# Fitting a minibinder to an EF-Tu-like domain

A phenylalanine sits on a strand of the target, offering an aromatic ring at a site of aliphatic side chains and largely polar loops. The target is a bacterial translation elongation factor EFTu-like domain-containing protein, and the binder is a helical minibinder of 66 residues.

Target: MAEEKLIGKVTHYFGNISVGIIELDGKLKVGDKIHVKGSSTDFEQAVDSMQIEHQNVQEAKSGDAIGVKAAQKVKEGDSVYKITA

Starting binder: SNNSSSEEIEKRIAIYVGVAYEMVNNMSREELEELIRFLEELLPKVSGEVAEKIRELLAIARRLLQ

Backbone model:
């Protein structure tokens, strides 16, 4: 069975080009898969890239606010899990 | 009091611009049009480095629509 670890929350969403902002409480790397869950949100996506401010980064850690292209609409407060296997 | 709120908003805009920069050459025409409209709305609300990045991204997006 797949395992998941809570690693953050969505803090903002720019819907015009589907940019989600996630405040991390765990580690995340490009290539990882995440599961975004909330009252109207339930989907998985790969993290193909991450931005901290206007810098492309390959990894991020607890305390970072990152930007990603969201595969589906997300909402502020949605939980973000890292899929570990 | 409102300083942390204003700083937080600029940080979000900087993140947005970074994601948009990575995507801009692969955006559809519709996405480029929405990006331009939103950046034009944001530009008068920011200054300094963020404003310069927005101007750069606007120039790129406008060229791609030509």
């Amino acid at each position: 069975m797949a395992e998941e670890k809570l690693i953050g929350k969505v803090t903002h969403y720019f819907g015009n080009i589907s940019v989600g902002i996630i405040e991390l409480d765990g580690k995340l790397k490009v290539g990882d898969k995440i599961h975004v869950k909330g009252s109207s949100t339930d989907f998985e996506q790969a993290v193909d890239s991450m931005q901290i401010e206007h810098q492309n980064v390959q990894e991020a850690k607890s305390g970072d606010a990152i930007g990603v292209k969201a595969a589906q609409k997300v909402k502020e407060g949605d939980s973000v899990y890292k899929i570990t296997a | 009091s409102n300083n942390s709120s204003s700083e937080e908003i600029e940080k979000r805009i900087a993140i947005y611009v970074g994601v948009a920069y990575e995507m801009v050459n692969n955006m559809s025409r519709e996405e480029l049009e929405e990006l331009i409209r939103f950046l034009e709305e944001l530009l008068p609300k920011v200054s300094g480095e963020v404003a310069e990045k927005i101007r750069e991204l606007l120039a790129i997006a406008r060229r791609l629509l030509q």

All structures, and all verdicts on binding, are computed rather than measured. Substitutions are always in the binder.

## Mutant 1

Versus the starting design, K to E at position 11 with Y to V at position 16 is predicted to bind far worse. Valine keeps contact with target F14 but loses tyrosine's hydrogen bond to N16. Position 11 loses only faint contacts, so the tyrosine seems the likelier loss, though neither change is isolated.

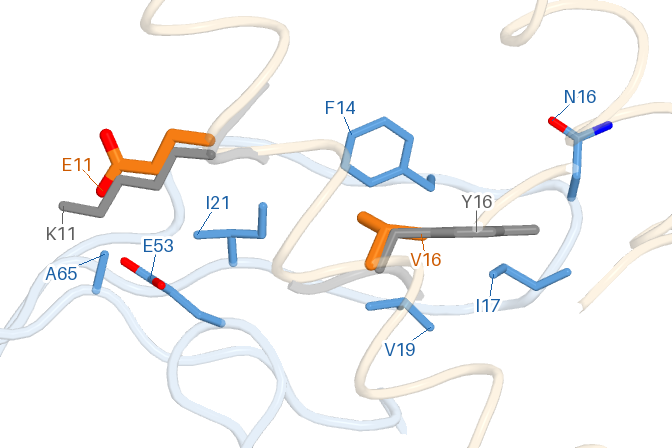
Positions 11 and 16 with target F14, N16 and E53; old side chains are gray, new ones orange and target residues blue. In every panel, a dashed line is a polar contact in that particular model; the text goes by what most predictions agree on, which may be fewer bonds.

## Mutant 2

For L to S at position 35 with F to N at position 38, the computed verdict is strongly unfavorable. Both lie on helix 2. Serine gains a hydrogen bond to target N16, but position 38 stops packing against F14. Removing two hydrophobic side chains may also loosen the binder's fold.

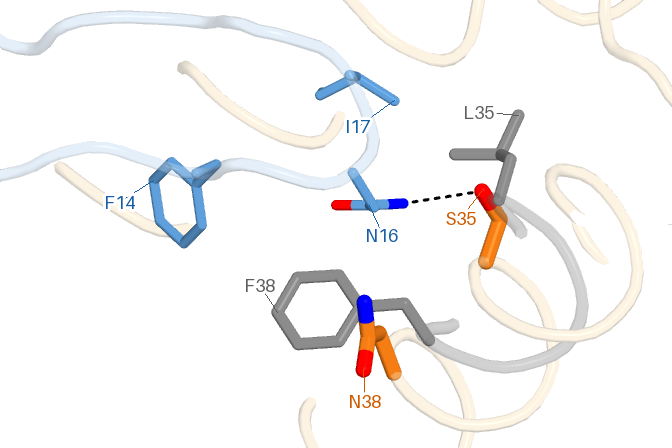
Substitutions at 35 and 38 with target F14, N16 and I17.

## Mutant 3

Adding K to P at position 11 and G to Q at position 18 should leave predicted binding about the same. Glutamine reaches target Q51, H54 and Q55 and hydrogen-bonds to N56. Proline's strain on helix 1, or binder E49's lost hydrogen bond to target H54, may offset this. Neither substitution is kept.

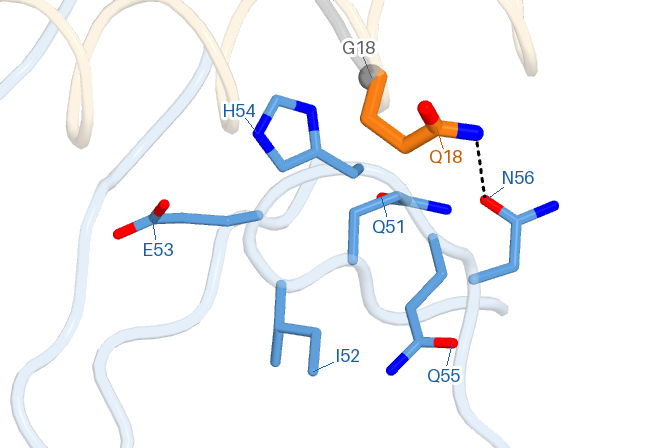
G to Q at position 18 with target Q51, H54 and N56.

## Mutant 4

With A to K at position 14 and V to W at position 19, modelled binding holds. Lysine forms a salt bridge with target E53, and tryptophan spreads over S49, V68 and K69. Binder I15, Y16 and M27 lose some packing, perhaps cancelling the gain. The starting design stays.

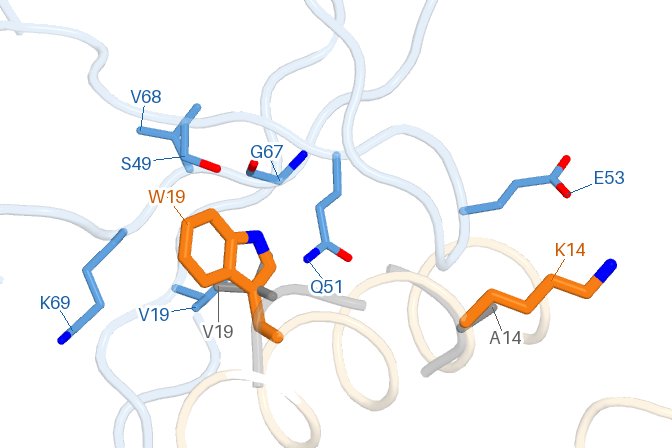
Substitutions at 14 and 19 with target E53, G67 and K69.

## Mutant 5

Next come I to T at position 15 and M to A at position 23. This binder is predicted to bind more strongly and becomes the best design so far.

The binder shifts on the target. Threonine hydrogen-bonds to the backbone of target E53 and A65, which isoleucine's side chain cannot do. Position 23 leaves target K69 to nestle against F14 and I17, while binder R12 trades target H12, F14 and I21 for a salt bridge with E23. Either substitution could drive this rearrangement.

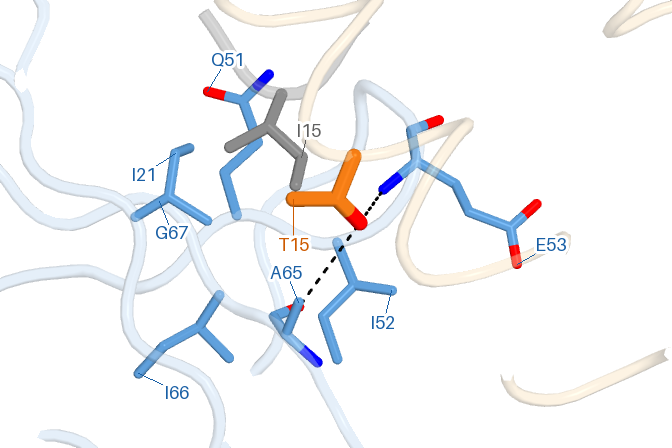
I to T at position 15 with target E53, A65 and I66.

## Mutant 6

Predicted affinity for Y to F at position 16 with E to R at position 22 is badly compromised. The ring still meets target H12 and F14, and arginine gains a hydrogen bond to Q51. However, binder R12 loses its hold on target G63 and D64, and binder K11 approaches the like-charged target K61, which may explain the drop.

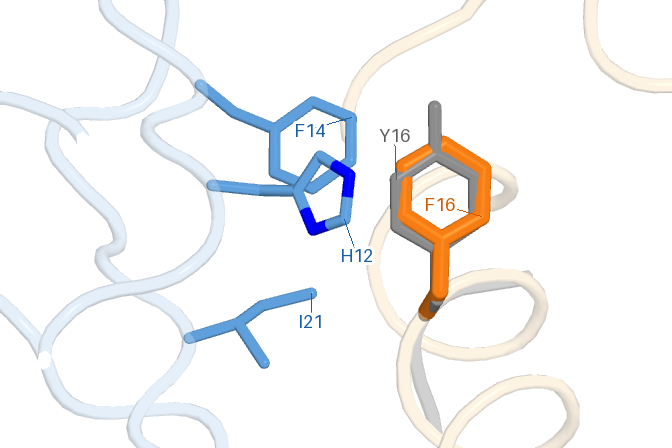
Y to F at position 16 with target H12, F14 and I21.

## Mutant 7

Versus the best design so far, R to Q at position 12 with Y to F at position 16 is predicted to bind far worse. The binder cannot be placed reliably, so its new contacts are unknown. This mutant and the previous one both remove the tyrosine hydroxyl, suggesting that it matters.

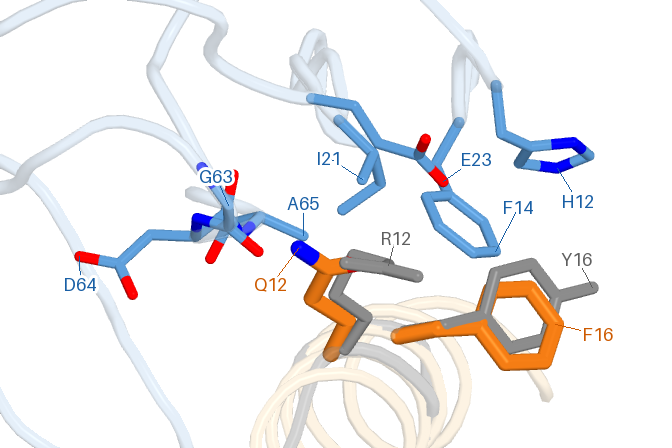
Substitutions at 12 and 16, overlaid on the earlier pose, with target H12, F14 and E23.

## Mutant 8

For G to N at position 18 with F to K at position 38, the computed verdict is favorable, and both are carried forward. Asparagine rests against target E53 and H54, a loop that glycine only grazes. Position 38 has no lasting target contact either way, so asparagine is the more visible explanation, though it is not tested alone.

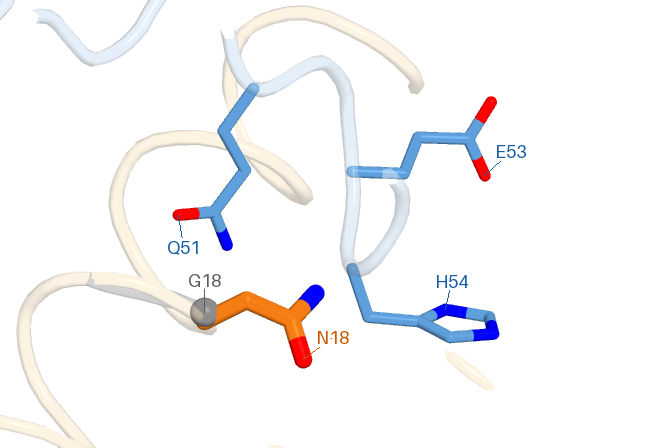
G to N at position 18 with target Q51, E53 and H54.

## Mutant 9

Adding R to Y at position 12 and A to T at position 14 is expected to make binding much weaker. Tyrosine finds target T11 and I21 but gives up the hydrogen bond to G63's backbone, along with a positive charge beside acidic E23 and D64. Threonine, like alanine, touches target E53.

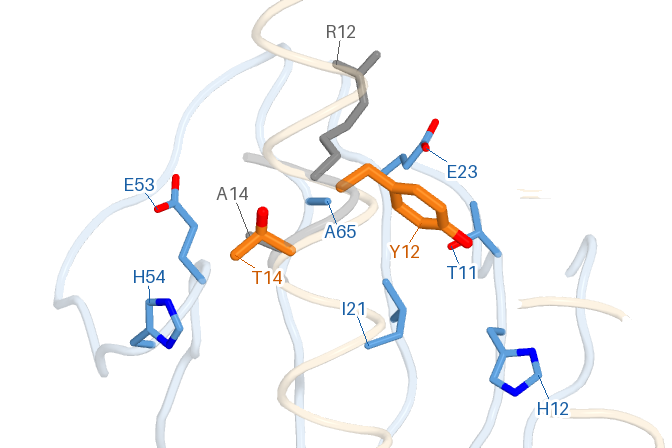
Substitutions at 12 and 14 with target I21, E23 and E53.

## Mutant 10

With T to I at position 15 and M to L at position 27, modelled binding worsens sharply, and no dependable complex emerges. Isoleucine lacks the hydroxyl that bonds to the target backbone, which supports a role for threonine. Replacing the loop methionine that lies against target F14 could also contribute.

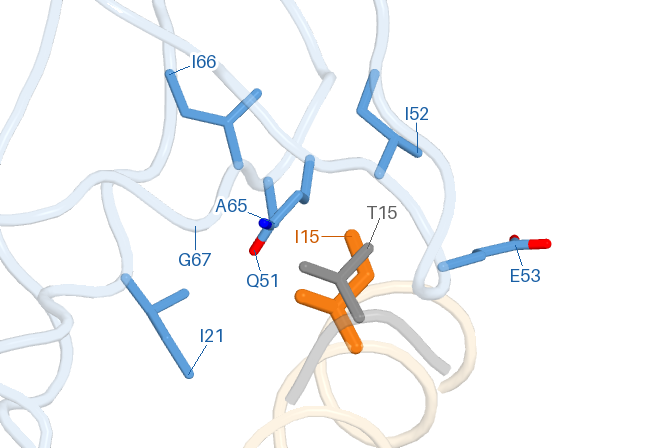
T to I at position 15 with target E53, A65 and I66.

## Mutant 11

Next come A to G at position 14 and N to S at position 18. This binder is predicted to bind about as strongly as the best design so far, which stays. Glycine nearly loses touch with target E53, while serine keeps asparagine's packing and hydrogen-bonds to E53's backbone, possibly compensating.

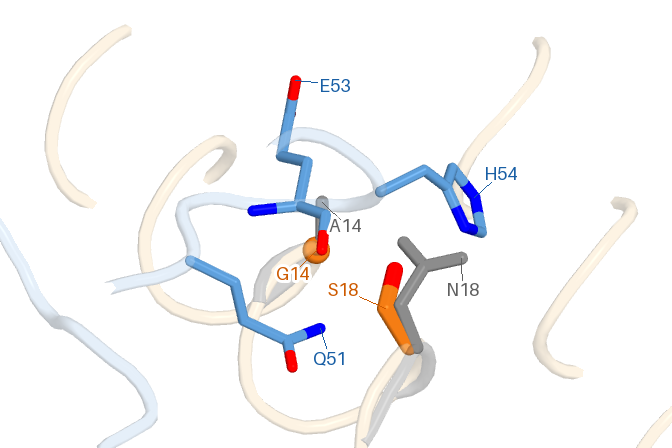
Substitutions at 14 and 18 with target E53 and H54.

## Mutant 12

Predicted affinity for A to K at position 14 with E to N at position 22 is compromised. Lysine again forms a salt bridge with target E53 without an overall gain, and position 22 still only brushes I17 and Q51. These contacts do not explain the decline.

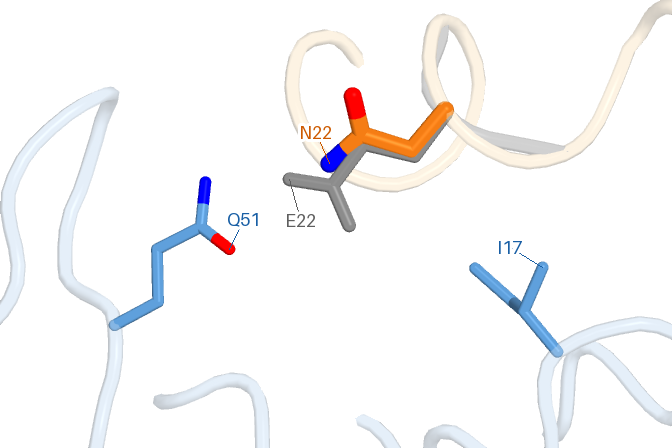
E to N at position 22 with target I17 and Q51.

## Mutant 13

Versus the best design so far, R to M at position 12 with N to S at position 18 is predicted to bind worse. Serine behaves as in mutant 11, so suspicion falls on methionine. It lies against target E23, G63 and A65 but cannot donate arginine's hydrogen bond to G63.

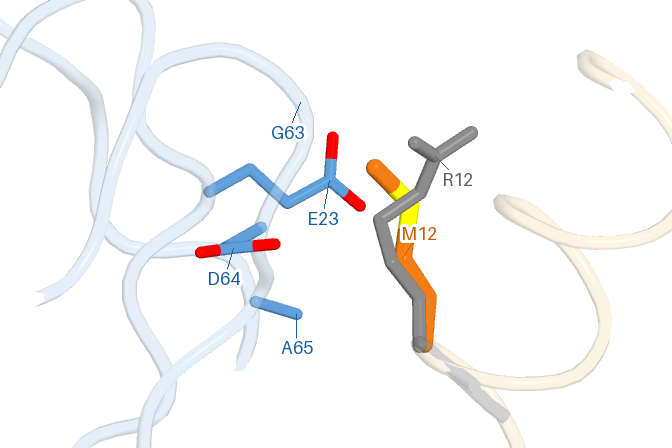
R to M at position 12 with target E23, G63 and A65.

## Mutant 14

For R to Q at position 12 with N to S at position 18, the computed verdict is neutral, and neither is kept. Only position 12 differs from mutant 13. Glutamine preserves the hydrogen bond to target G63's backbone, suggesting that this bond matters more than charge. Serine also gains a hydrogen bond to target H54, which may help.

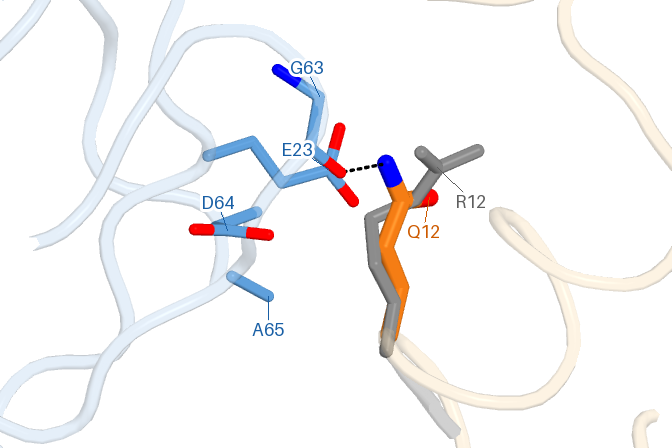
R to Q at position 12 with target G63 and A65.

## Mutant 15

Adding R to N at position 12 and A to R at position 20 is expected to make binding far weaker. The model finds no trustworthy placement. Asparagine may be too short to reach target G63, and arginine may be too bulky where alanine sits against F14.

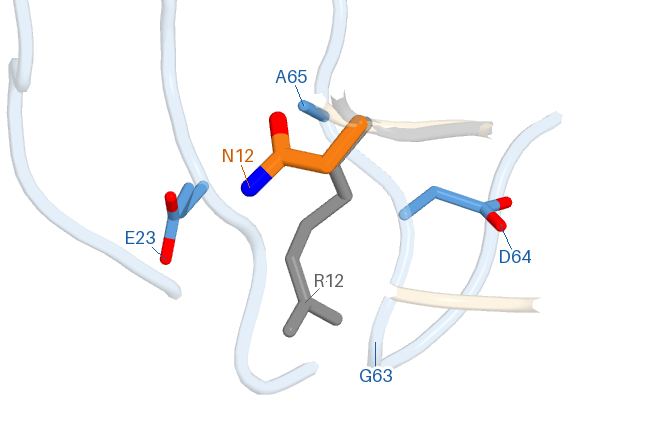
R to N at position 12, overlaid on the earlier pose, with target E23 and G63.

## Mutant 16

With R to K at position 12 and T to K at position 15, modelled binding worsens greatly, and the binder's placement is uncertain. Position 12 keeps its charge but changes hydrogen-bond geometry. At 15, a long, charged side chain probably fits poorly in threonine's place against target A65 and I66.

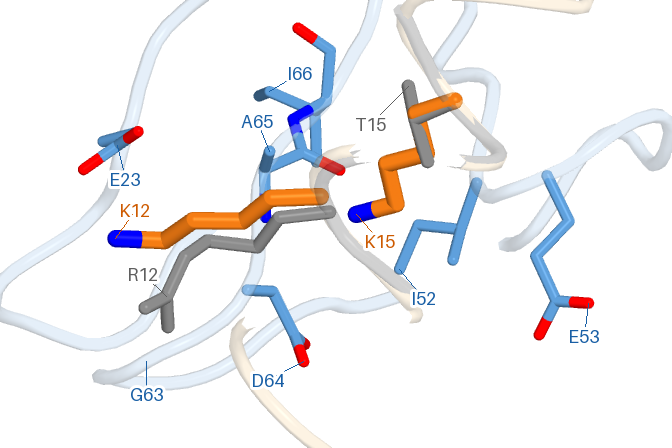
Substitutions at 12 and 15, overlaid on the earlier pose, with target E23, A65 and I66.

## Mutant 17

Next come N to G at position 18 and E to I at position 22. This binder is predicted to bind more weakly than the best design so far. Isoleucine gains contact with target I17, but glycine gives up the packing against E53 and H54. As in mutant 8, a side chain at 18 appears useful.

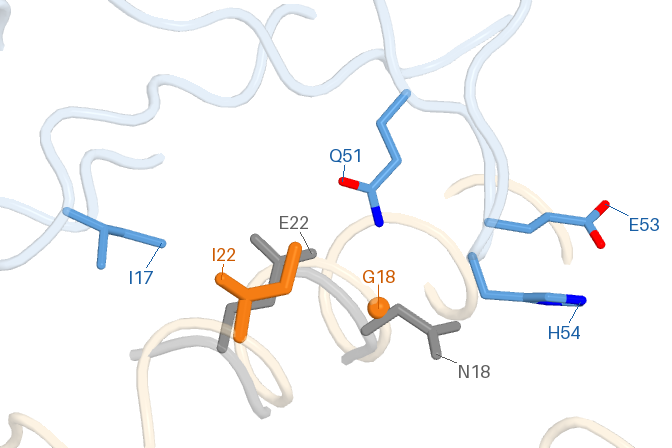
Substitutions at 18 and 22 with target I17, E53 and H54.

## Mutant 18

Predicted affinity for T to Y at position 15 with E to Q at position 31 is severely compromised, with no reliable bound structure. Binder E31, on helix 2, only skims target N16, so the likelier cause is a large ring crowding threonine's site.

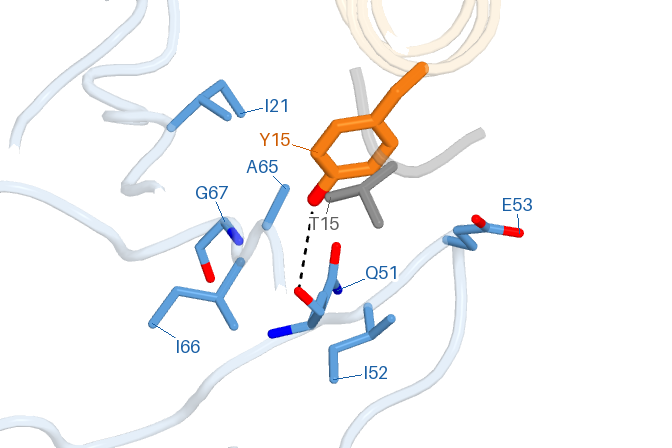
T to Y at position 15 with target E53, A65 and I66.

## Mutant 19

Versus the best design so far, E to R at position 22 with N to G at position 26 is predicted to bind better, and both are kept. Arginine lies along target I17 and hydrogen-bonds to Q51, residues that glutamate hardly reaches. Glycine, at the end of helix 1, loses packing against target N16 but keeps its backbone hydrogen bond there.

Neither substitution is isolated. Still, the same arginine appears in mutant 6, which further implicates the missing tyrosine hydroxyl in that loss.

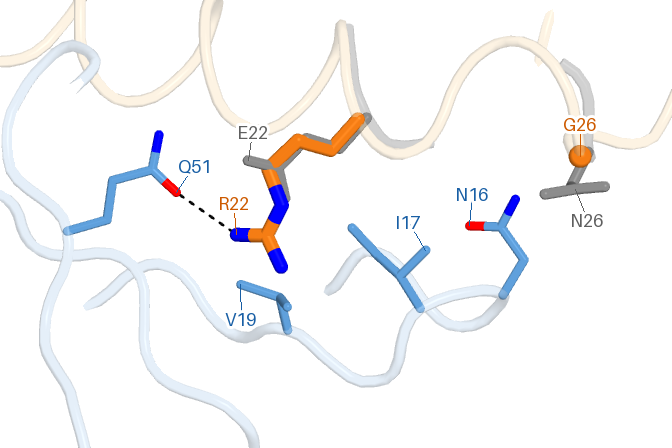
Substitutions at 22 and 26 with target N16, I17 and Q51.

## What this target wants

Mutant 19 is the best design overall and is predicted to bind far better than the start. It carries the new residues T15, N18, R22, A23, G26 and K38.

Final binder: SNNSSSEEIEKRIATYVNVAYRAVNGMSREELEELIRKLEELLPKVSGEVAEKIRELLAIARRLLQ

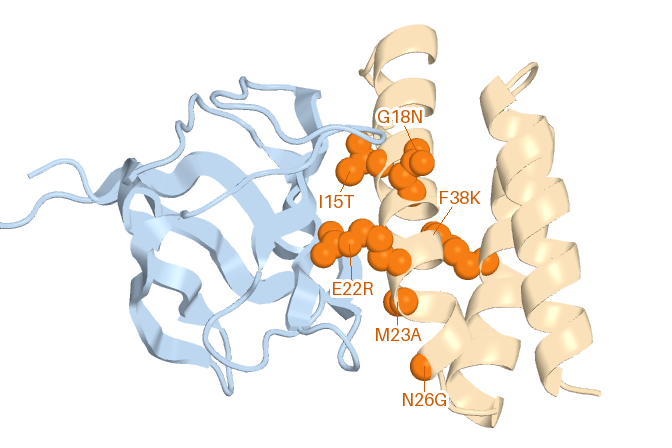
The final complex, with the target pale blue, the binder pale orange and side chains that differ from the start as orange spheres.

The predictions favor an interface carried by helix 1 and anchored to the target's backbone. Position 15 suits threonine, which is small and hydrogen-bonds to target E53 and A65. Position 12 suits a long hydrogen-bond donor reaching target G63: arginine also pairs with E23, and glutamine is tolerated alongside serine at 18.

Around target F14, the favored design places binder Y16, V19, A20, A23 and M27. A modest polar side chain at 18 meets target E53 and H54, while arginine at 22, paired with glycine at 26, spans target I17 and Q51.

The predictions disfavor mutants that replace Y16, enlarge position 15 or 20, or put a short or hydrophobic residue at 12, although each was tested with a second substitution. Neither mutant that adds a salt bridge from position 14 to target E53 brings a predicted gain.